# A nanobody against an archaeal helix-turn-helix protein

The starting design was a 114-residue nanobody that sat across the helices and an adjoining loop of an HTH domain-containing protein from a Candidatus Bathyarchaeota archaeon. Every structure here was predicted, and every verdict on binding was computed from the modelled interface rather than measured.

Target sequence: MYILRLSDLEKYILRTLSSSDKPLTCIEIARKLGIDGRKIAGKLRALKRLNYVIESDKKYSITHRGRDALLDL

Starting nanobody: QVQLVESGGGLVQVGGSLRLSCVVSGSIPSFGILGWYRQAPGKRREMVADIFGDDRTFYAGSVKGRFTISRDNAKKTSYLQMNNVKPEDTGVYYCRLHSDNAYWGQGTQVTVSS

The predicted pose of the binder on its target:
Amino acid sequence: MYILRLSDLEKYILRTLSSSDKPLTCIEIARKLGIDGRKIAGKLRALKRLNYVIESDKKYSITHRGRDALLDL
Amino acid sequence: QVQLVESGGGLVQVGGSLRLSCVVSGSIPSFGILGWYRQAPGKRREMVADIFGDDRTFYAGSVKGRFTISRDNAKKTSYLQMNNVKPEDTGVYYCRLHSDNAYWGQGTQVTVSS
Repeated sequence: MYILRLSDLEKYILRTLSSSDKPLTCIEIARKLGIDGRKIAGKLRALKRLNYVIESDKKYSITHRGRDALLDL
Repeated sequence: QVQLVESGGGLVQVGGSLRLSCVVSGSIPSFGILGWYRQAPGKRREMVADIFGDDRTFYAGSVKGRFTISRDNAKKTSYLQMNNVKPEDTGVYYCRLHSDNAYWGQGTQVTVSS
């Protein structure tokens, strides 16, 4: 069985978005995690490509697929 | 350049308490996410607790309600308070920092005896 591997930082991003009551910018996610925003931006692009997050007006939200990926962790 | 040094490990009786400390030294671009991991003999290294930059905490189910992670940013120190310890808590405990990279300490042994 093929199992998709998420990096630890990608998991942290999804947990942060899952617990947020609103969409967050890359800078807001970075501040909450205490991680350099450029690293967050790169991981957000990877998560968006996987349809685990969606971006609207530079803000990110977790998708249903993203929440399912967290449950499989 | 970046070093993580654990202390506080040792022998503890079942039901007892132990406090682990991890001091971060060196130059880092951000404070990052601090965590504690453990490895029991014959098992994989597992997450015990994480504390995020905004002080949110997450725990493995096996330790929730018994262990508490905290940090002191002024001292660049992470703490793991271990209460009501069980034999299953025996293992080597590793401090971890995730910032620009993931950094690990050398580990400190915790042994729970009856």

Numbering runs sequentially along each chain, without an antibody scheme. CDR1 and CDR2 hydrogen-bonded to the target's backbone from Lys32 to Gly34, where a helix runs into a loop. The binder's Ile33 and Phe52 lay against target Tyr12 and Leu33, while CDR3 reached target Asp8, Leu9 and Lys39.

## CDR1, CDR3 and the surface around target Tyr12

Round 1 combined S30Y and F31L in CDR1 with H98F in CDR3: a better binder, by prediction. Ser30 had hydrogen-bonded to the backbone of target Gly34, whereas Tyr30 lay along target Ile35 and Asp36. Phe31 had only grazed the target, and Leu31 made no consistent contact. Phe98 kept the histidine's contact with target Leu9 and added Tyr12 and Ile35. Broader nonpolar coverage was a plausible cause, though no single mutation could be credited. This design became the parent.

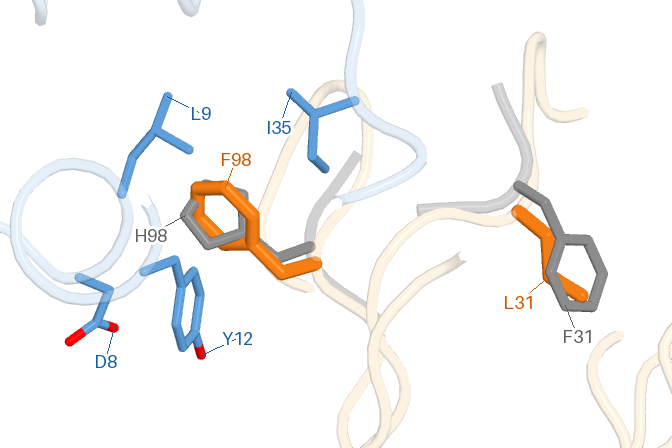
H98F and F31L near target Asp8, Leu9, Tyr12 and Ile35, with old side chains gray, new ones orange and target residues blue. Dashes in these pictures mark polar contacts in a single prediction; a bond that most other predictions lack is treated as absent in the text.

In round 2, the binder bearing R96T in CDR3 was predicted to engage the target far less tightly than the parent. Arg96 had formed a salt bridge with target Asp8 and a hydrogen bond to Tyr12, and with threonine the binder could not be placed reliably. A short, neutral side chain presumably could replace neither interaction, and the arginine stayed.

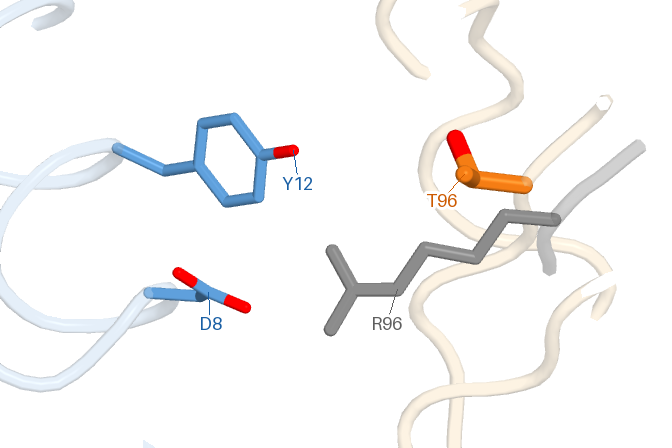
R96T beside target Asp8 and Tyr12.

Round 3 concerned I33W in CDR1, and predicted binding worsened sharply. Ile33 had rested against target Tyr12 and Leu33, but the tryptophan variant gave no convincing complex and was dropped. Both side chains are hydrophobic, so the likely trouble was fitting an indole into the space of an isoleucine.

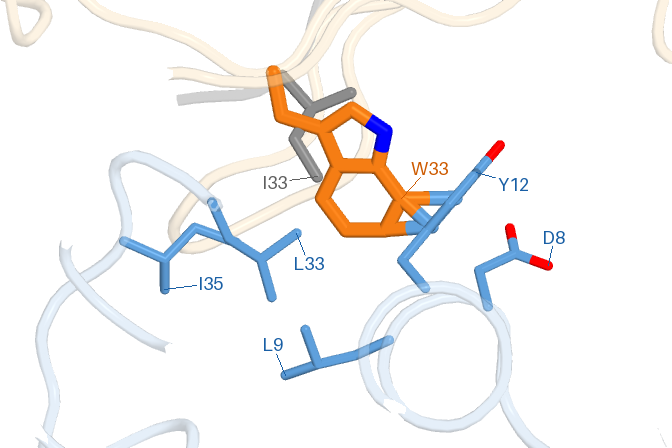
I33W among target Leu9, Tyr12, Leu33 and Ile35.

## The target's helix end and loop

G53N, applied to CDR2 in round 4, yielded a tighter binder in the model. Gly53 had made main-chain hydrogen bonds with target Lys32 and Leu33. Asn53 kept the first, added a bond to the backbone of target Arg31, and packed against Leu33 and Gly34. The binder's Phe98 also picked up target Asp8. The last turn of a helix exposes carbonyls, which an asparagine amide is well suited to satisfy, and that may explain the gain. G53N was carried forward.

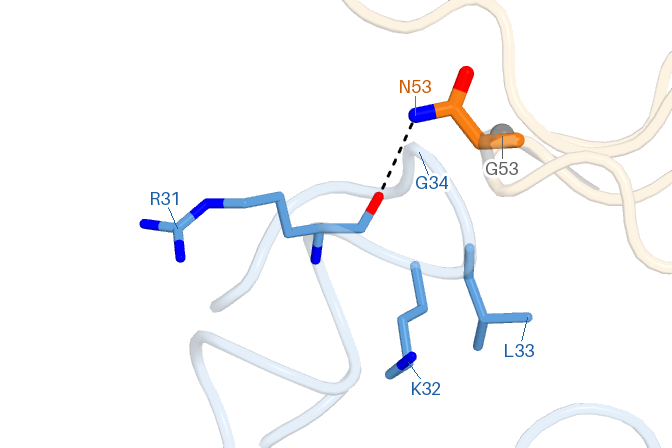
G53N against target Arg31, Lys32, Leu33 and Gly34.

Round 5 was Y30E in CDR1: predicted to be a much worse binder. Tyr30 had covered target Gly34, Ile35 and Asp36, while glutamate touched only Gly34. The binder's Gly32 also lost its main-chain bond to that glycine, and its Ile33 lost contact with target Ile35. The ring probably helped seat CDR1 on the loop, and a carboxylate near target Asp36 may have added repulsion. The tyrosine was retained.

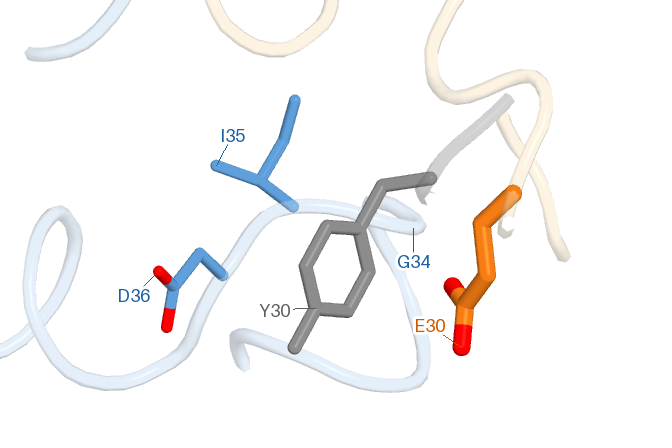
Y30E alongside target Gly34, Ile35 and Asp36.

## The nonpolar centre and the CDR2 rim

In round 6, the binder bearing I33H, F52Y and F98R, one in each CDR, was expected to hold the target far less tightly. All three original residues had touched target Tyr12, and between them they covered Leu9, Leu33 and Ile35. The variant had no dependable binding position and was set aside. Burying polar groups and a charge on this patch was probably costly, though the individual effects could not be separated.

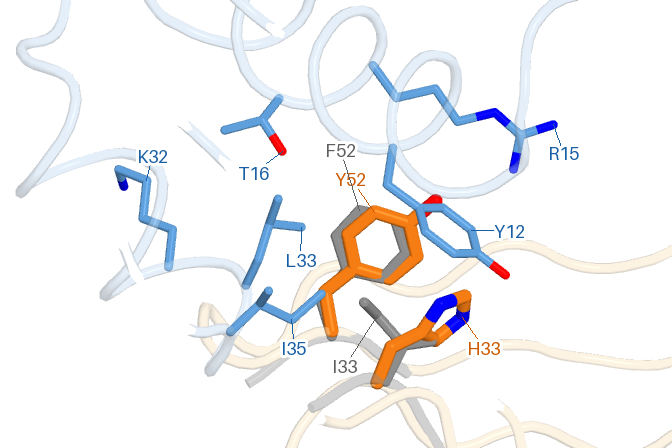
F52Y and I33H, overlaid on the parent's pose, near target Tyr12, Arg15, Leu33 and Ile35.

Round 7 turned to D55G in CDR2, and predicted binding held about level. Neither aspartate nor glycine made a lasting contact with the target, so removing the charge apparently mattered little. The parent stayed as it was.

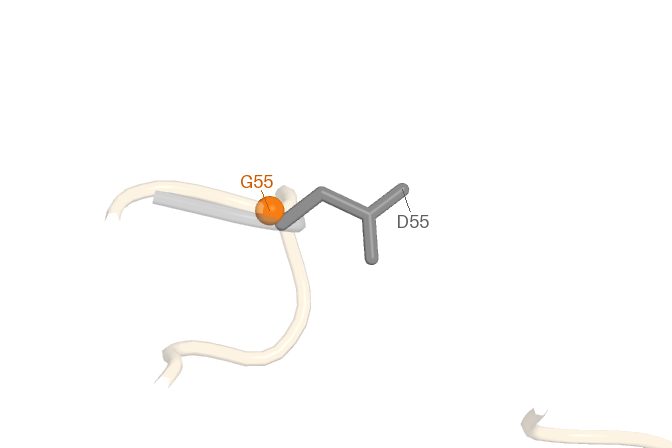
D55G, with no target residue close enough to draw.

F58L in CDR2 and F98W in CDR3, applied together in round 8, yielded a far looser predicted binder. Leu58 still met target Arg15, as the phenylalanine had. Trp98 kept target Leu9, Tyr12 and Ile35 but lost Asp8, and the binder's Ile33 slipped off target Ile35. Those modest changes did not fully explain so large a drop. Neither mutation was kept.

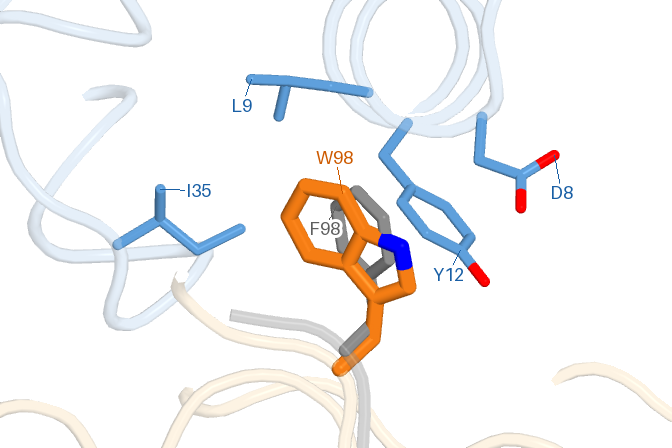
F98W beside target Asp8, Leu9, Tyr12 and Ile35.

## Backbone contacts and the neighbouring helix face

Round 9 brought Y30T and G32D in CDR1 with N53V in CDR2: computed to be a much worse binder, and discarded. In the parent, Tyr30 covered the target loop, Gly32 bonded to target Gly34, and Asn53 bonded to the target's backbone at Arg31 and Lys32. No trustworthy complex emerged for the variant. Losing the ring, crowding the glycine site or removing the amide could each have contributed.

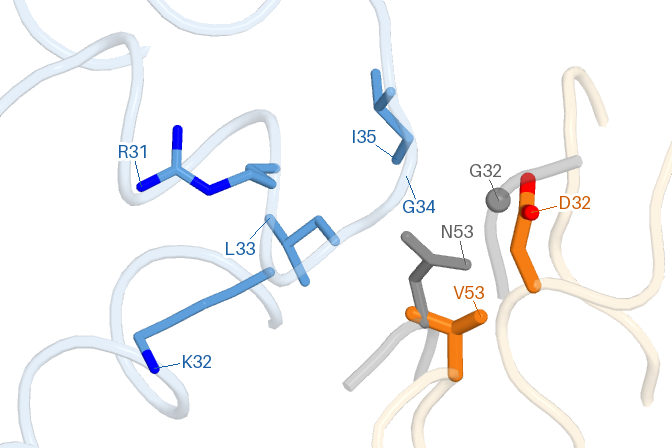
N53V and G32D along the target from Arg31 to Ile35.

In round 10, the binder bearing D50E in CDR2 and F98W in CDR3 was modelled as engaging less tightly than the parent. Asp50 had only brushed target Tyr12, whereas Glu50 packed against it, hydrogen-bonded to it and formed a salt bridge with target Arg15. Trp98 kept the phenylalanine's partners, and the binder's Asp100 gained a salt bridge to target Lys39.

But the nanobody shifted, bringing its Arg96 near the like charge of target Lys11. Its Tyr30 left target Ile35 and Asp36, and its Gly32 lost the bond to target Gly34. The new salt bridges apparently did not pay for the disturbed loop contacts, and the parent stood.

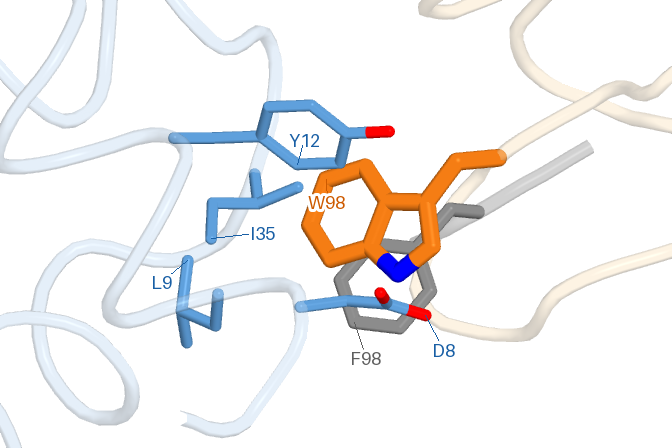
F98W with target Asp8, Leu9, Tyr12 and Ile35.

Round 11 paired G32D in CDR1 with F52W in CDR2, and predicted binding fell steeply. Gly32 had bonded to target Gly34, and Phe52 had lain on target Tyr12 and Leu33. The variant could not be positioned with confidence and went no further. Both mutations added bulk where the chains approached closely, so either might have caused crowding.

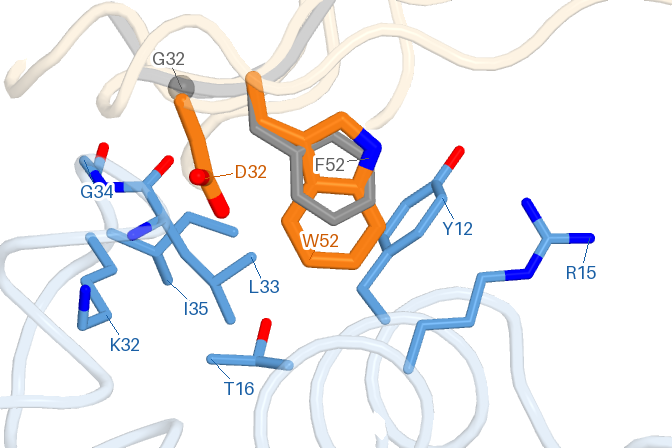
F52W and G32D, overlaid on the parent's pose, near target Tyr12, Leu33, Gly34 and Ile35.

In round 12, P29S and I33V in CDR1, applied with R56N in CDR2, yielded a tighter predicted binder. Position 29 had no regular target contact before or after. Val33 kept target Tyr12 but gave up Leu33 and Ile35. Asn56 kept a hydrogen bond to target Ser19 while losing the arginine's contacts with Thr16. The thinner contacts did not account for the gain, although replacing a proline or a long, flexible arginine might have eased the fit. All three mutations passed into the parent.

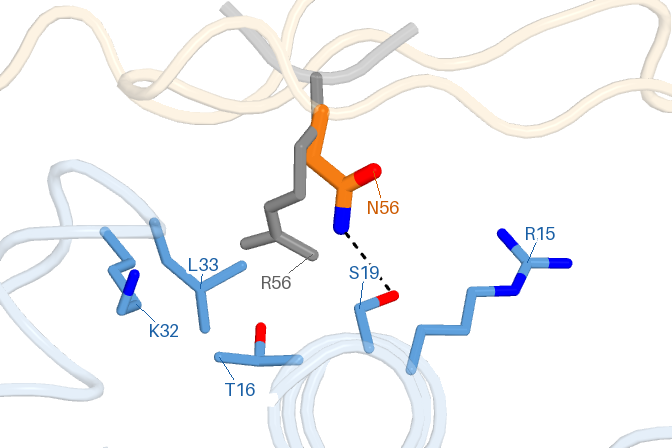
R56N near target Arg15, Thr16 and Ser19.

Round 13 combined Y30T and G32L in CDR1 with R96F in CDR3: a far worse binder, by prediction. The binder's Tyr30 and Gly32 had held the target loop, and its Arg96 had engaged target Asp8 and Tyr12. With both regions altered, no credible bound arrangement appeared, and the variant was dropped. Round 2 suggested that losing the arginine alone might have sufficed.

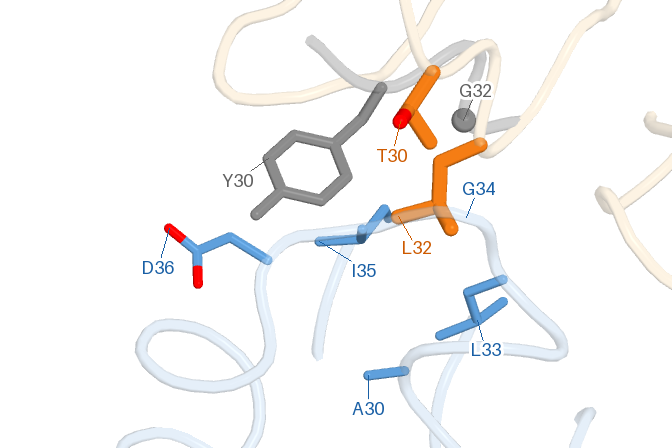
G32L and Y30T, overlaid on the parent's pose, near target Leu33, Gly34, Ile35 and Asp36.

## CDR2 between target Arg15 and Lys32

In round 14, the binder bearing F52L and F58Y in CDR2 and D100A in CDR3 was predicted to bind less tightly. Phe52 had spanned target Tyr12, Arg15 and Leu33, but leucine reached only Leu33. Tyr58 stayed on target Arg15 and gained a hydrogen bond to Ser19, while the binder's Asn56 lost its own bond to that serine. Ala100 merely grazed target Lys39, where Asp100 had made a backbone hydrogen bond. A new bond from binder Asp50 to target Tyr12 seemingly could not offset these losses, and the parent was kept.

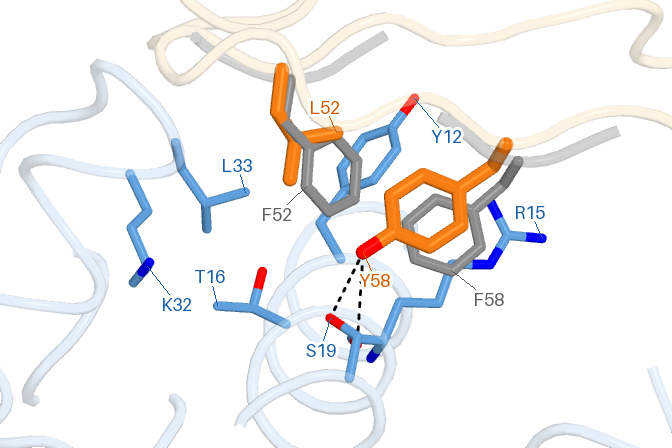
F52L and F58Y facing target Tyr12, Arg15, Ser19 and Leu33.

Round 15 took up Y30S in CDR1 with F52Y and N53G in CDR2, and modelled binding worsened. Ser30 traded the tyrosine's packing along the loop for a hydrogen bond to target Gly34. Gly53 bonded to target Lys32 and Leu33 but lacked the asparagine's link to Arg31. Tyr52 kept the phenylalanine's partners, so the two reversions were the likelier cause, though the added hydroxyl was not tested alone. None was adopted.

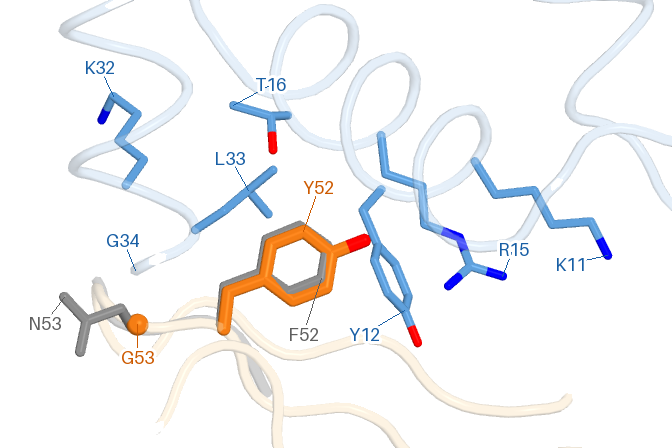
F52Y and N53G near target Tyr12, Arg15, Lys32, Leu33 and Gly34.

G32I in CDR1, applied with N53Q and D54W in CDR2 in round 16, yielded a much looser binder by prediction. The parent's Gly32, Asn53 and Asp54 had all bonded to the target's backbone, and Asp54 also formed a salt bridge with target Lys32. The variant found no reliable placement and was rejected. Larger side chains may have obstructed this close approach, with the lost charge adding to the cost.

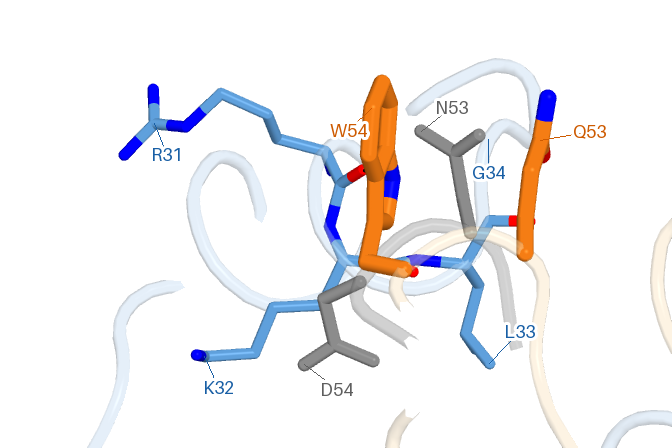
N53Q and D54W beside target Arg31, Lys32, Leu33 and Gly34.

## CDR3 and its surroundings

Round 17 joined D55G in CDR2 to A102D in CDR3: predicted to be a better binder. Neither position touched the target consistently before or after, so the contacts offered no explanation. D55G alone had been neutral in an earlier parent, which pointed tentatively to Asp102 or the combination, perhaps acting through loop conformation. Both were carried forward.

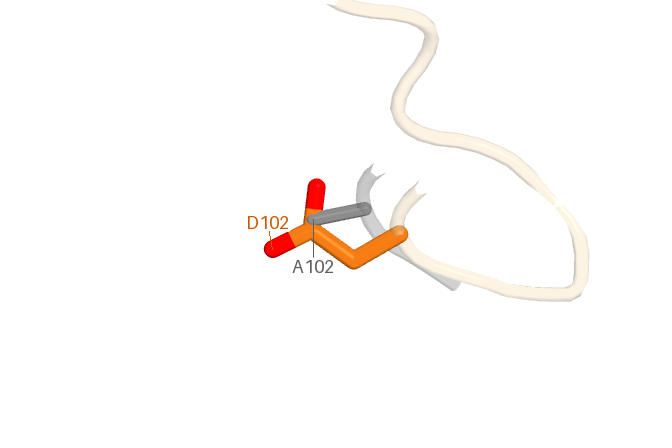
A102D, with no target residue near enough to show.

In round 18, the binder bearing V33Y in CDR1 and F98L and D100F in CDR3 was expected to engage far less tightly than the parent. Val33 had touched target Tyr12, Phe98 had covered target Leu9, Tyr12 and Ile35, and Asp100 had bonded to target Lys39. No well-defined complex was obtained, and the parent remained. A ring at binder position 33 recalled I33W, but either CDR3 mutation could also have hurt.

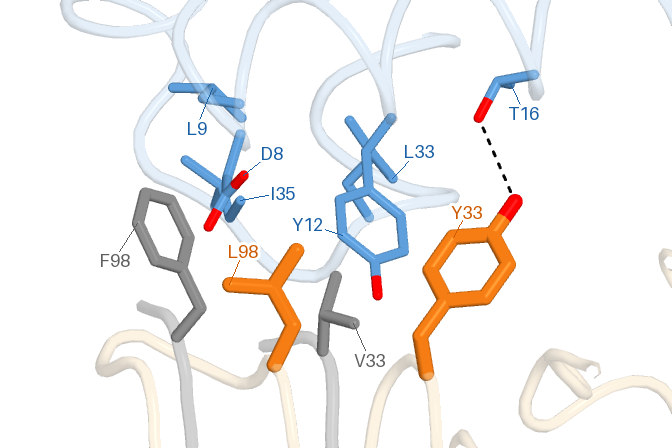
F98L and V33Y among target Leu9, Tyr12, Leu33 and Ile35.

## The whole interface

The best design came from round 17 and carried P29S, S30Y, F31L, I33V, G53N, D55G, R56N, H98F and A102D. It was predicted to bind far better than the start, with a confidently modelled interface.

Final nanobody: QVQLVESGGGLVQVGGSLRLSCVVSGSISYLGVLGWYRQAPGKRREMVADIFNDGNTFYAGSVKGRFTISRDNAKKTSYLQMNNVKPEDTGVYYCRLFSDNDYWGQGTQVTVSS

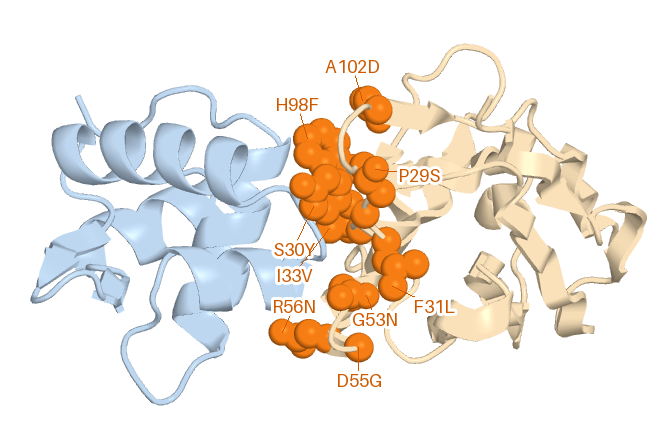
The final complex, with the target pale blue, the binder pale orange and side chains that differ from the start as orange spheres.

On the helix face around target Tyr12, the predictions favored a binder with phenylalanines at 52 and 98 and a compact aliphatic residue, valine or isoleucine, at 33. They strongly favored keeping the binder's Arg96, paired with target Asp8 and Tyr12. At the rim, the best binder set Asp50 and Phe58 against target Arg15, Asn56 against target Ser19, and Asp100 against target Lys39, though none of these was tested alone.

At the target's helix end and loop, the predictions favored binder Tyr30 for packing and Asn53 for bonding to exposed backbone, with Gly32 and Asp54 left in place. The clearest things to avoid in the binder were a bulky ring at 33, an acid at 30 and loss of the arginine at 96. Any tested side chain at 32, and tryptophan at 52 or 98, also fared poorly, although only in combination with other mutations. Overall, the models preferred a binder that held the helix face and the loop together, even over one with extra salt bridges.